Target, penicillin-binding protein activator LpoB from bacteria: MKQASLKKIYAVVVLALICGCYPRANWKKDYDYKSLRTFAVAKMDSPENYASAGGAVRDMISKYLIESGIKVVDSAVFDKMLLHTDMKSDAIFAQIGGLAGADAILDGSVFRCQEEKEERVYYTGTDGKLGYETAFYNAKVDITLRLIDVKTGEIVWVNSDSYESFDIRHTMESAVYTTMRPLKKLLLN

Starting design, a 66-residue minibinder: DNHIFAKTQDGSAFRLKDGKVYEYPSPYADPDSGKLIATIDTSGADRAEAKQMLAEVIAEYIKAQQ

Predicted structure:
């Protein structure tokens, strides 16, 4: 990515400024996303402090795809096929994905998964009368995803998002929804 | 984005996002379904200050409902 990537960088920056949002998604122009019918969802990397995060997010992505009418390869079958290789690369993922019957592979990382301990704040009125208790909860999840074409081994779509909400499960589900929504539009629209 | 989430003992839930305070019927409600109840100036506030501001808005809102 040298002189051509500099022009692409300018185009991405201009589009982000026009839309008024952060450039989180990048996708290959003129790729036929609508031809993709069956996905394999790879194991997701987890952050050190939350080893189960990748598995939970993987399941939520699979559910999102199934609910959107997209077929998903059996994760146990896909994982078993990957165990027969000593190294991972996009080309190897493409070969394994194709053998498993997928048109594309989704993989990625949960790079933050944090829960804030409950904090209680007690607010007393100006006259010192009856106070009011407010409890704070917070969960934060950051994910990044990429889509790999099994025929070419090429990364054709990438997105990242972060979400905060009341509890960790809801936050994971919402982070998946917001990260996947731009891809769903490419797949179905 | 610094979002701050709170709930009351009666189970109402609130969210502060970019100076806007939203109310929800429960902590499990869809974040996009919130009712805007207040706008406050959180510029320059750290997280602890923003939590205190949110607690004050919630208390005033609940009192106004009674």
């Amino acid at each position: 990515m040298k002189q051509a990537s500099l022009k692409k960088i300018y185009a991405v920056v201009v589009l982000a400024l026009i839309c008024g949002c952060y450039p989180r998604a990048n996708w290959k122009k003129d790729y036929d996303y609508k031809s993709l019918r069956t996905f394999a969802v790879a194991k997701m990397d987890s952050p050190e402090n939350y080893a189960s995060a990748g598995g939970a997010v993987r399941d939520m992505i699979s559910k999102y795809l199934i609910e959107s009418g997209i077929k998903v390869v059996d994760s146990a079958v896909f994982d078993k096929m990957l165990l027969h290789t000593d190294m991972k690369s996009d080309a190897i993922f493409a070969q394994i994905g194709g053998l498993a019957g997928a048109d594309a592979i989704l993989d990625g990382s949960v790079f933050r998964c944090q829960e804030e301990k409950e904090e209680r704040v007690y607010y007393t009125g100006t006259d010192g009368k009856l106070g009011y208790e407010t409890a704070f909860y917070n969960a934060k999840v950051d994910i990044t995803l990429r889509l790999i074409d099994v025929k070419t081994g090429e990364i054709v779509w990438v997105n990242s998002d972060s979400y905060e909400s009341f509890d960790i499960r809801h936050t994971m589900e919402s982070a998946v929804y917001t990260t996947m929504r731009p891809l769903k539009k490419l797949l179905l629209n | 984005d610094n979002h701050i989430f709170a709930k009351t003992q009666d189970g109402s839930a609130f969210r502060l996002k970019d100076g806007k305070v939203y109310e929800y019927p429960s902590p499990y409600a869809d974040p996009d379904s919130g009712k805007l109840i207040a706008t406050i100036d959180t510029s320059g506030a750290d997280r602890a200050e923003a939590k205190q501001m949110l607690a004050e808005v919630i208390a005033e809102y609940i009192k106004a409902q009674q």

The site lay mainly on LpoB strands spanning Glu119 to Tyr123, Tyr132 to Lys140 and Tyr163 to Ser165, with adjoining loops and His170 in a helix. Below, residues numbered above 100 belong to the target and all others to the binder. All structures and outcomes came from computational prediction, and none was measured experimentally.

## Round 1

I4L changed the binder's first strand and K63E its helix. The starting design had no reliable pose from which to read contacts. The double mutant scored above it and became the best design so far. Leu4 rested on target Phe136 and Glu63 on Tyr132, suggesting that both strand and helix had found aromatic support, although neither mutation was tested alone.

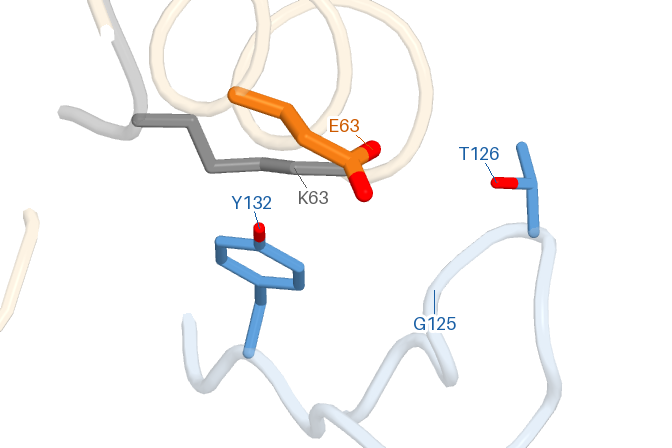
K63E beside Gly125, Thr126 and Tyr132, with the old side chain gray, the new one orange and target residues blue. In every panel, a dashed line is a polar contact in that particular model; a bond that most other predictions lack is treated as absent in the text.

## Round 2

K51I replaced a helix lysine that formed salt bridges with target Glu116 and Glu119 and lay against Phe136. Predicted affinity decreased sharply, and the mutation was discarded. The binder could no longer be placed reliably, probably because isoleucine could not pair with the two carboxylates.

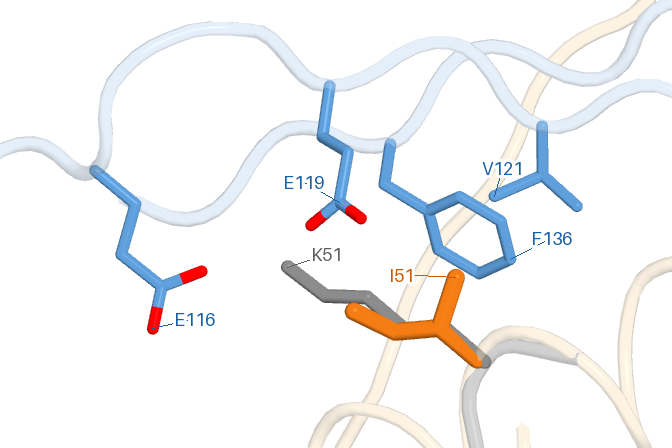
K51I, overlaid on the earlier pose, with target Glu116, Glu119, Val121 and Phe136.

## Round 3

A6L enlarged a first-strand residue that touched target Phe136. The variant was a poorer predicted binder, so Ala6 stayed. No dependable pose emerged, perhaps because the space beside the ring suited a methyl group but not leucine.

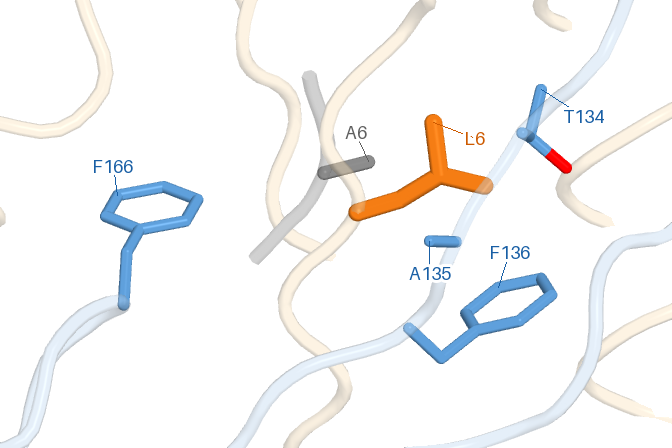
A6L with target Thr134, Ala135, Phe136 and Phe166.

## Round 4

K7L altered a strand residue that made a backbone hydrogen bond with target Ala135 and contacted Tyr137 and Phe166. The mutation was expected to enhance affinity and was kept. Leu7 made the same contacts, so the gain may have come from placing an uncharged, hydrophobic side chain against the two rings.

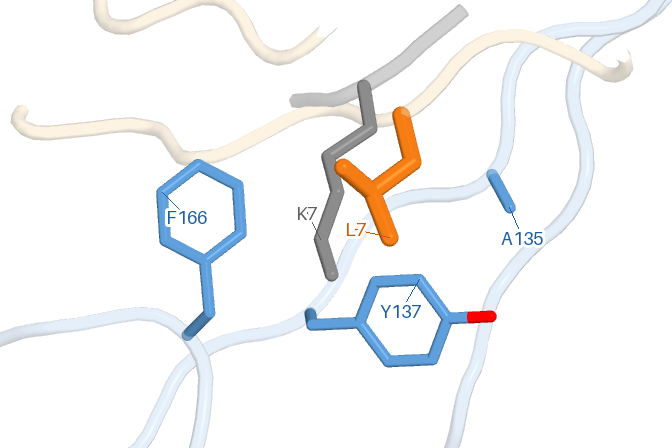
K7L with target Ala135, Tyr137 and Phe166.

## Round 5

L54M and E56K changed helix residues lying against target Phe136 and Tyr123, respectively. Predicted affinity increased, and both were carried forward. Each retained its partner, while binder Thr8 gained contact with Tyr132 and Glu63 with Leu130. Flexible methionine may have fitted better, or lysine may have suited the tyrosine ring, but their contributions were not separated.

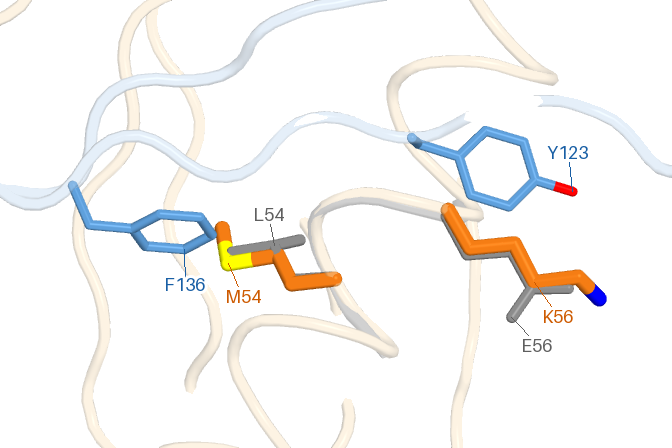
L54M and E56K with target Tyr123 and Phe136.

## Round 6

H3T and P27K changed two loop positions. His3 had hydrogen-bonded to target Glu164 and, through its backbone, to Asn138; Pro27 had touched Phe166. The variant scored level with the best design so far and was not adopted. Thr3 lost the Glu164 bond, Lys27 stayed on Phe166, and binder Tyr28 gained a hydrogen bond to Asp167, so gains and losses may have cancelled.

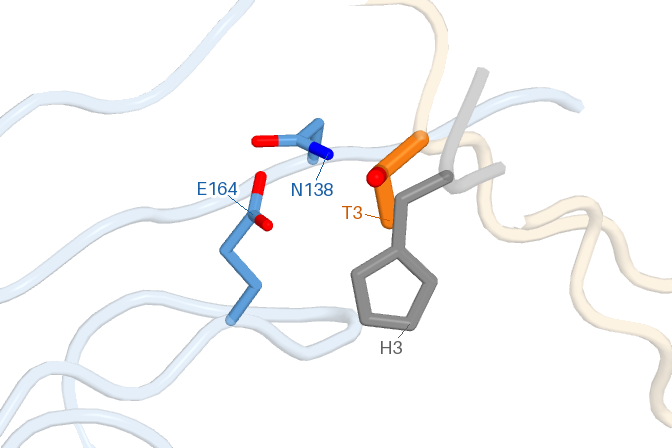
H3T with target Asn138 and Glu164.

## Round 7

Q9A shortened a loop residue that only grazed target Glu133. Predicted affinity was essentially unchanged, and Gln9 was retained. Ala9 was equally peripheral, which probably explained the tolerance; new hydrogen bonds from binder Glu63 to Thr126 brought no net gain.

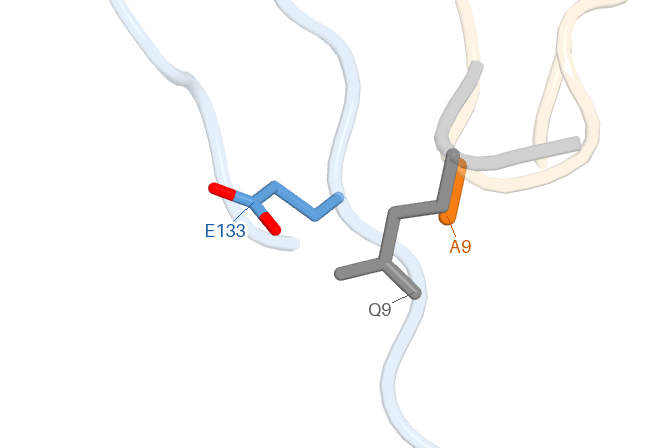
Q9A with target Glu133.

## Round 8

N2H replaced a loop residue with no persistent target contact. It was expected neither to help nor to hurt and was left out. His2 also found no partner, consistent with a position outside the interface.

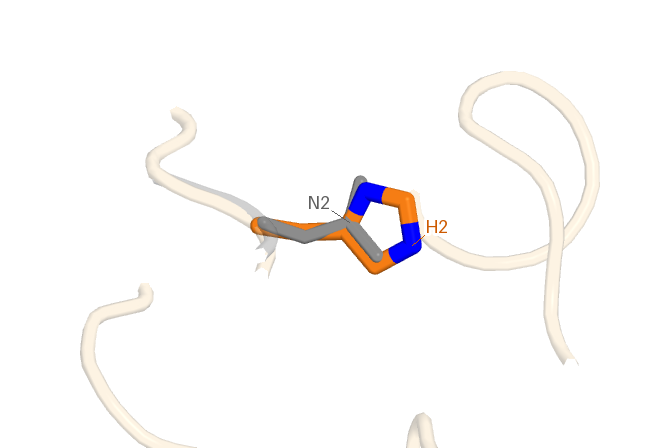
N2H, with no target residue near enough to draw.

## Round 9

K51Y and E63M were combined in the helix. Lys51 had bridged target Glu116 and Glu119, and Glu63 had touched Leu130. The variant scored far below the best design so far and was dropped. Met63 still reached Leu130, while Tyr51 contacted Glu119, Val121 and Phe136 and hydrogen-bonded to Asn138. Both salt bridges disappeared, as did the hydrogen bonds of binder His3. Given round 2, the lost charge at position 51 was the likelier cause.

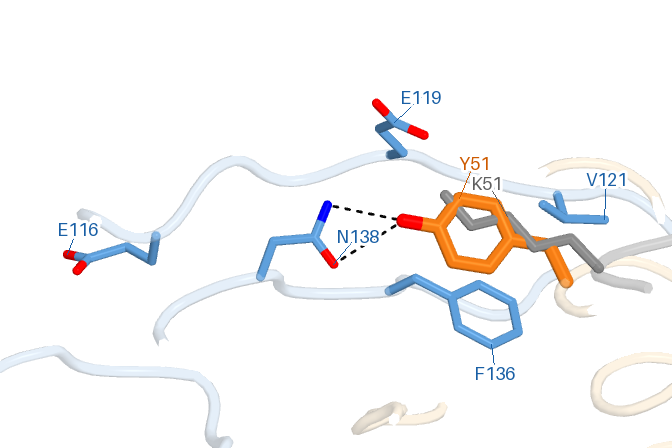
K51Y with target Glu116, Glu119, Val121, Phe136 and Asn138.

## Round 10

H3N, K51N and A55K came together. His3 had bonded to target Asn138 and Glu164, Lys51 had paired with Glu116 and Glu119, and Ala55 had sat against Val121 and Phe136. The set was expected to reduce affinity greatly and was rejected. No trustworthy pose remained. Lost salt bridges and crowding at position 55 were plausible causes, though neither was isolated.

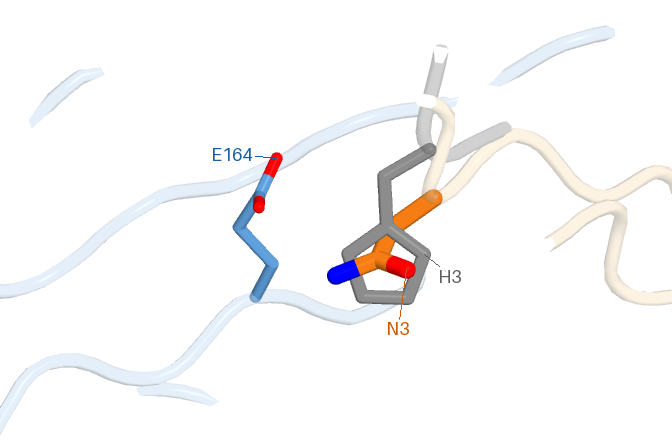
H3N, overlaid on the earlier pose, with target Glu164.

## Round 11

H3T and P27K returned alongside S12R in the second strand. His3 had engaged target Asn138 and Glu164, Pro27 had touched Phe166, and Ser12 had lacked a steady partner. This was a better predicted binder, and all three were kept. Thr3 preserved both hydrogen bonds, Lys27 met Phe166, binder Phe5 gained contact with Tyr137, and Tyr28 engaged Phe166 and Asp167. Only S12R distinguished this variant from round 6, so it made the difference in this background. Arg12 had no lasting target contact, which suggested an indirect effect, perhaps on conformation or overall charge.

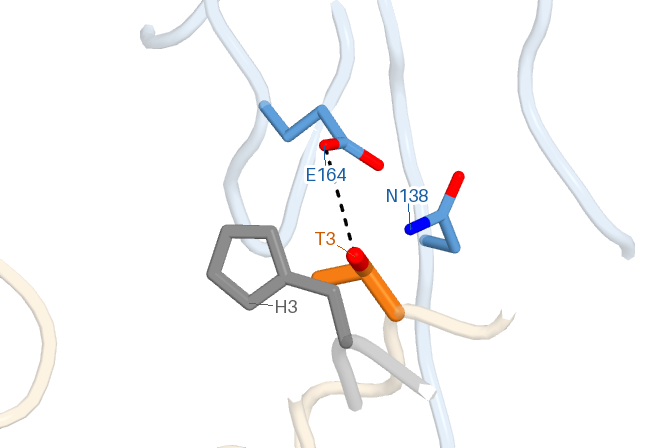
H3T beside target Asn138 and Glu164.

## Round 12

K27I replaced the loop lysine lying on target Phe166. Predicted affinity decreased, and Lys27 remained. Ile27 still touched the ring, but neighbouring Tyr28 lost its Phe166 contact and its hydrogen bond to Asp167. The branched side chain may have shifted the loop.

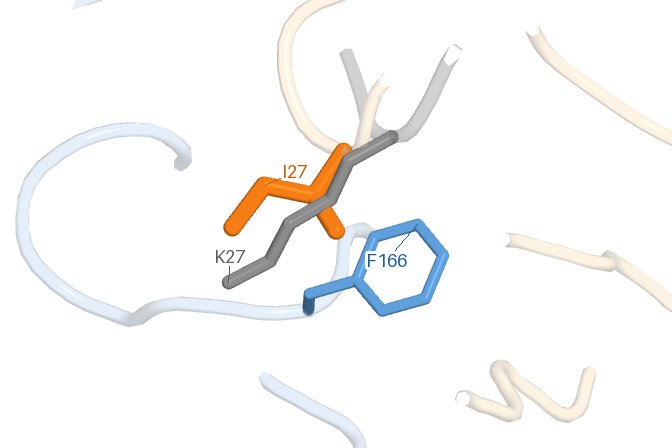
K27I with target Phe166.

## Round 13

A59I and I62W enlarged two helix residues. Ala59 had contacted target Tyr123 and Tyr132, and Ile62 had touched Tyr132. The result was a much poorer predicted binder and was set aside. Both positions kept their partners, while binder Gln9 lost a hydrogen bond to Glu133 and Tyr28 left Phe166. The added bulk may have displaced the binder, although the contacts did not fully explain so large a drop.

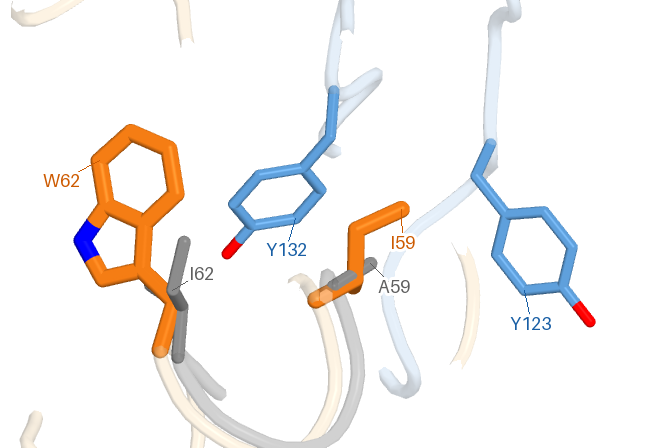
A59I and I62W with target Tyr123 and Tyr132.

## Round 14

D1E, Y28P and K56I were tried together. Asp1 had formed a salt bridge with target Lys140, Tyr28 had engaged Phe166, Asp167 and His170, and Lys56 had lain on Tyr123. The combination was expected to hurt substantially and was not retained. Glu1 had no stable contact, Pro28 merely brushed His170, and Ile56 stayed on Tyr123. Losing both the terminal salt bridge and the tyrosine's contacts probably contributed.

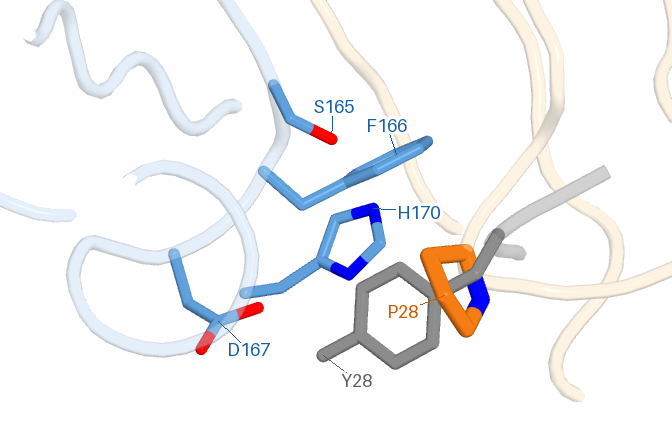
Y28P with target Ser165, Phe166, Asp167 and His170.

## Round 15

L4M, Y28R and A55R spanned strand, loop and helix. Leu4 had touched target Phe136, Tyr28 the region from Phe166 to His170, and Ala55 both Val121 and Phe136. Predicted affinity decreased steeply, and none was kept. Met4 stayed on Phe136, Arg28 hydrogen-bonded to His170 but lacked the Phe166 and Asp167 contacts, and Arg55 gained a salt bridge with Glu118 and a hydrogen bond to the Thr134 backbone. Binder Leu7 also left Phe166. The new polar bonds apparently could not offset the disturbed packing.

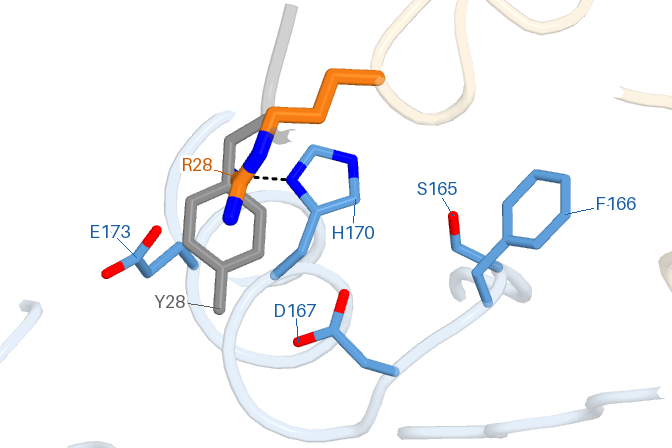
Y28R with target Ser165, Phe166, Asp167, His170 and Glu173.

## Round 16

T3K, F5M and K56V were combined. Thr3 had bonded to target Asn138 and Glu164, Phe5 had lain across Tyr137 and Glu164 to Phe166, and Lys56 had touched Tyr123. The variant scored below the best design so far and was discarded. Lys3 lost the Glu164 hydrogen bond, Met5 kept its backbone bond with Tyr137 but no longer packed against it, and Val56 stayed on Tyr123. Either loss might have mattered, but no mutation was isolated.

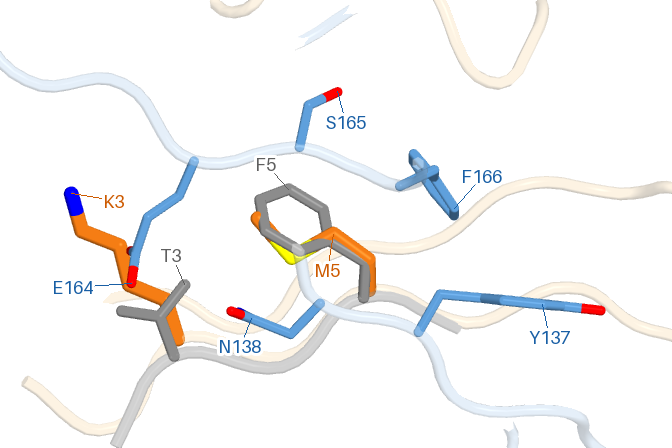
F5M and T3K with target Tyr137, Asn138, Glu164, Ser165 and Phe166.

## The final design and what the predictions favored

The best design overall came from round 11: DNTLFALTQDGRAFRLKDGKVYEYPSKYADPDSGKLIATIDTSGADRAEAKQMMAKVIAEYIEAQQ

It carried H3T, I4L, K7L, S12R, P27K, L54M, E56K and K63E, had a confidently modelled interface, and was a far better predicted binder than the start.

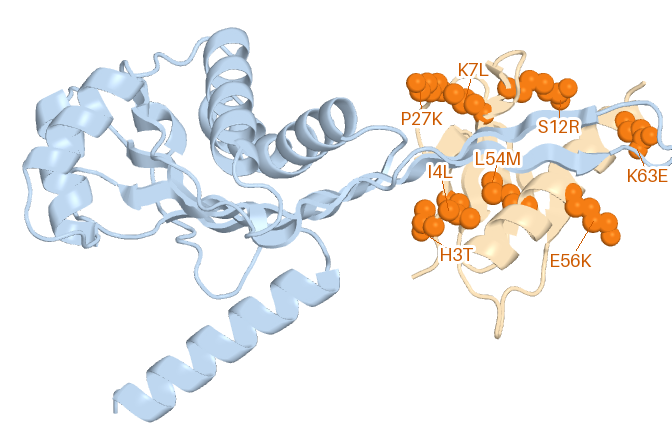
The final complex, with the target pale blue, the binder pale orange and side chains differing from the start as orange spheres.

The predictions favored a binder strand whose backbone paired with target Tyr137 and Ala135 through positions 5 and 7, with hydrophobic side chains there, Phe5 and Leu7, covering Tyr137 and Phe166. Target Phe136 was surrounded by nonpolar Leu4, Ala6, Met54 and Ala55, while Lys56, Ala59, Ile62 and Glu63 covered Tyr123 and Tyr132.

The clearest polar preference was for a long, positively charged side chain at position 51, facing target Glu116 and Glu119, with Arg47 also pairing with Glu116. At position 28, tyrosine supplied both a ring for Phe166 and His170 and a hydrogen bond to Asp167. Asp1 and Thr3 added polar contacts, and Arg12 appeared to help indirectly.

The predictions argued against removing the Lys51 charge, enlarging Ala6 to leucine or placing isoleucine at position 27. They also disfavored replacing Tyr28 and adding bulk at positions 55, 59 and 62, although that evidence came only from combined mutations.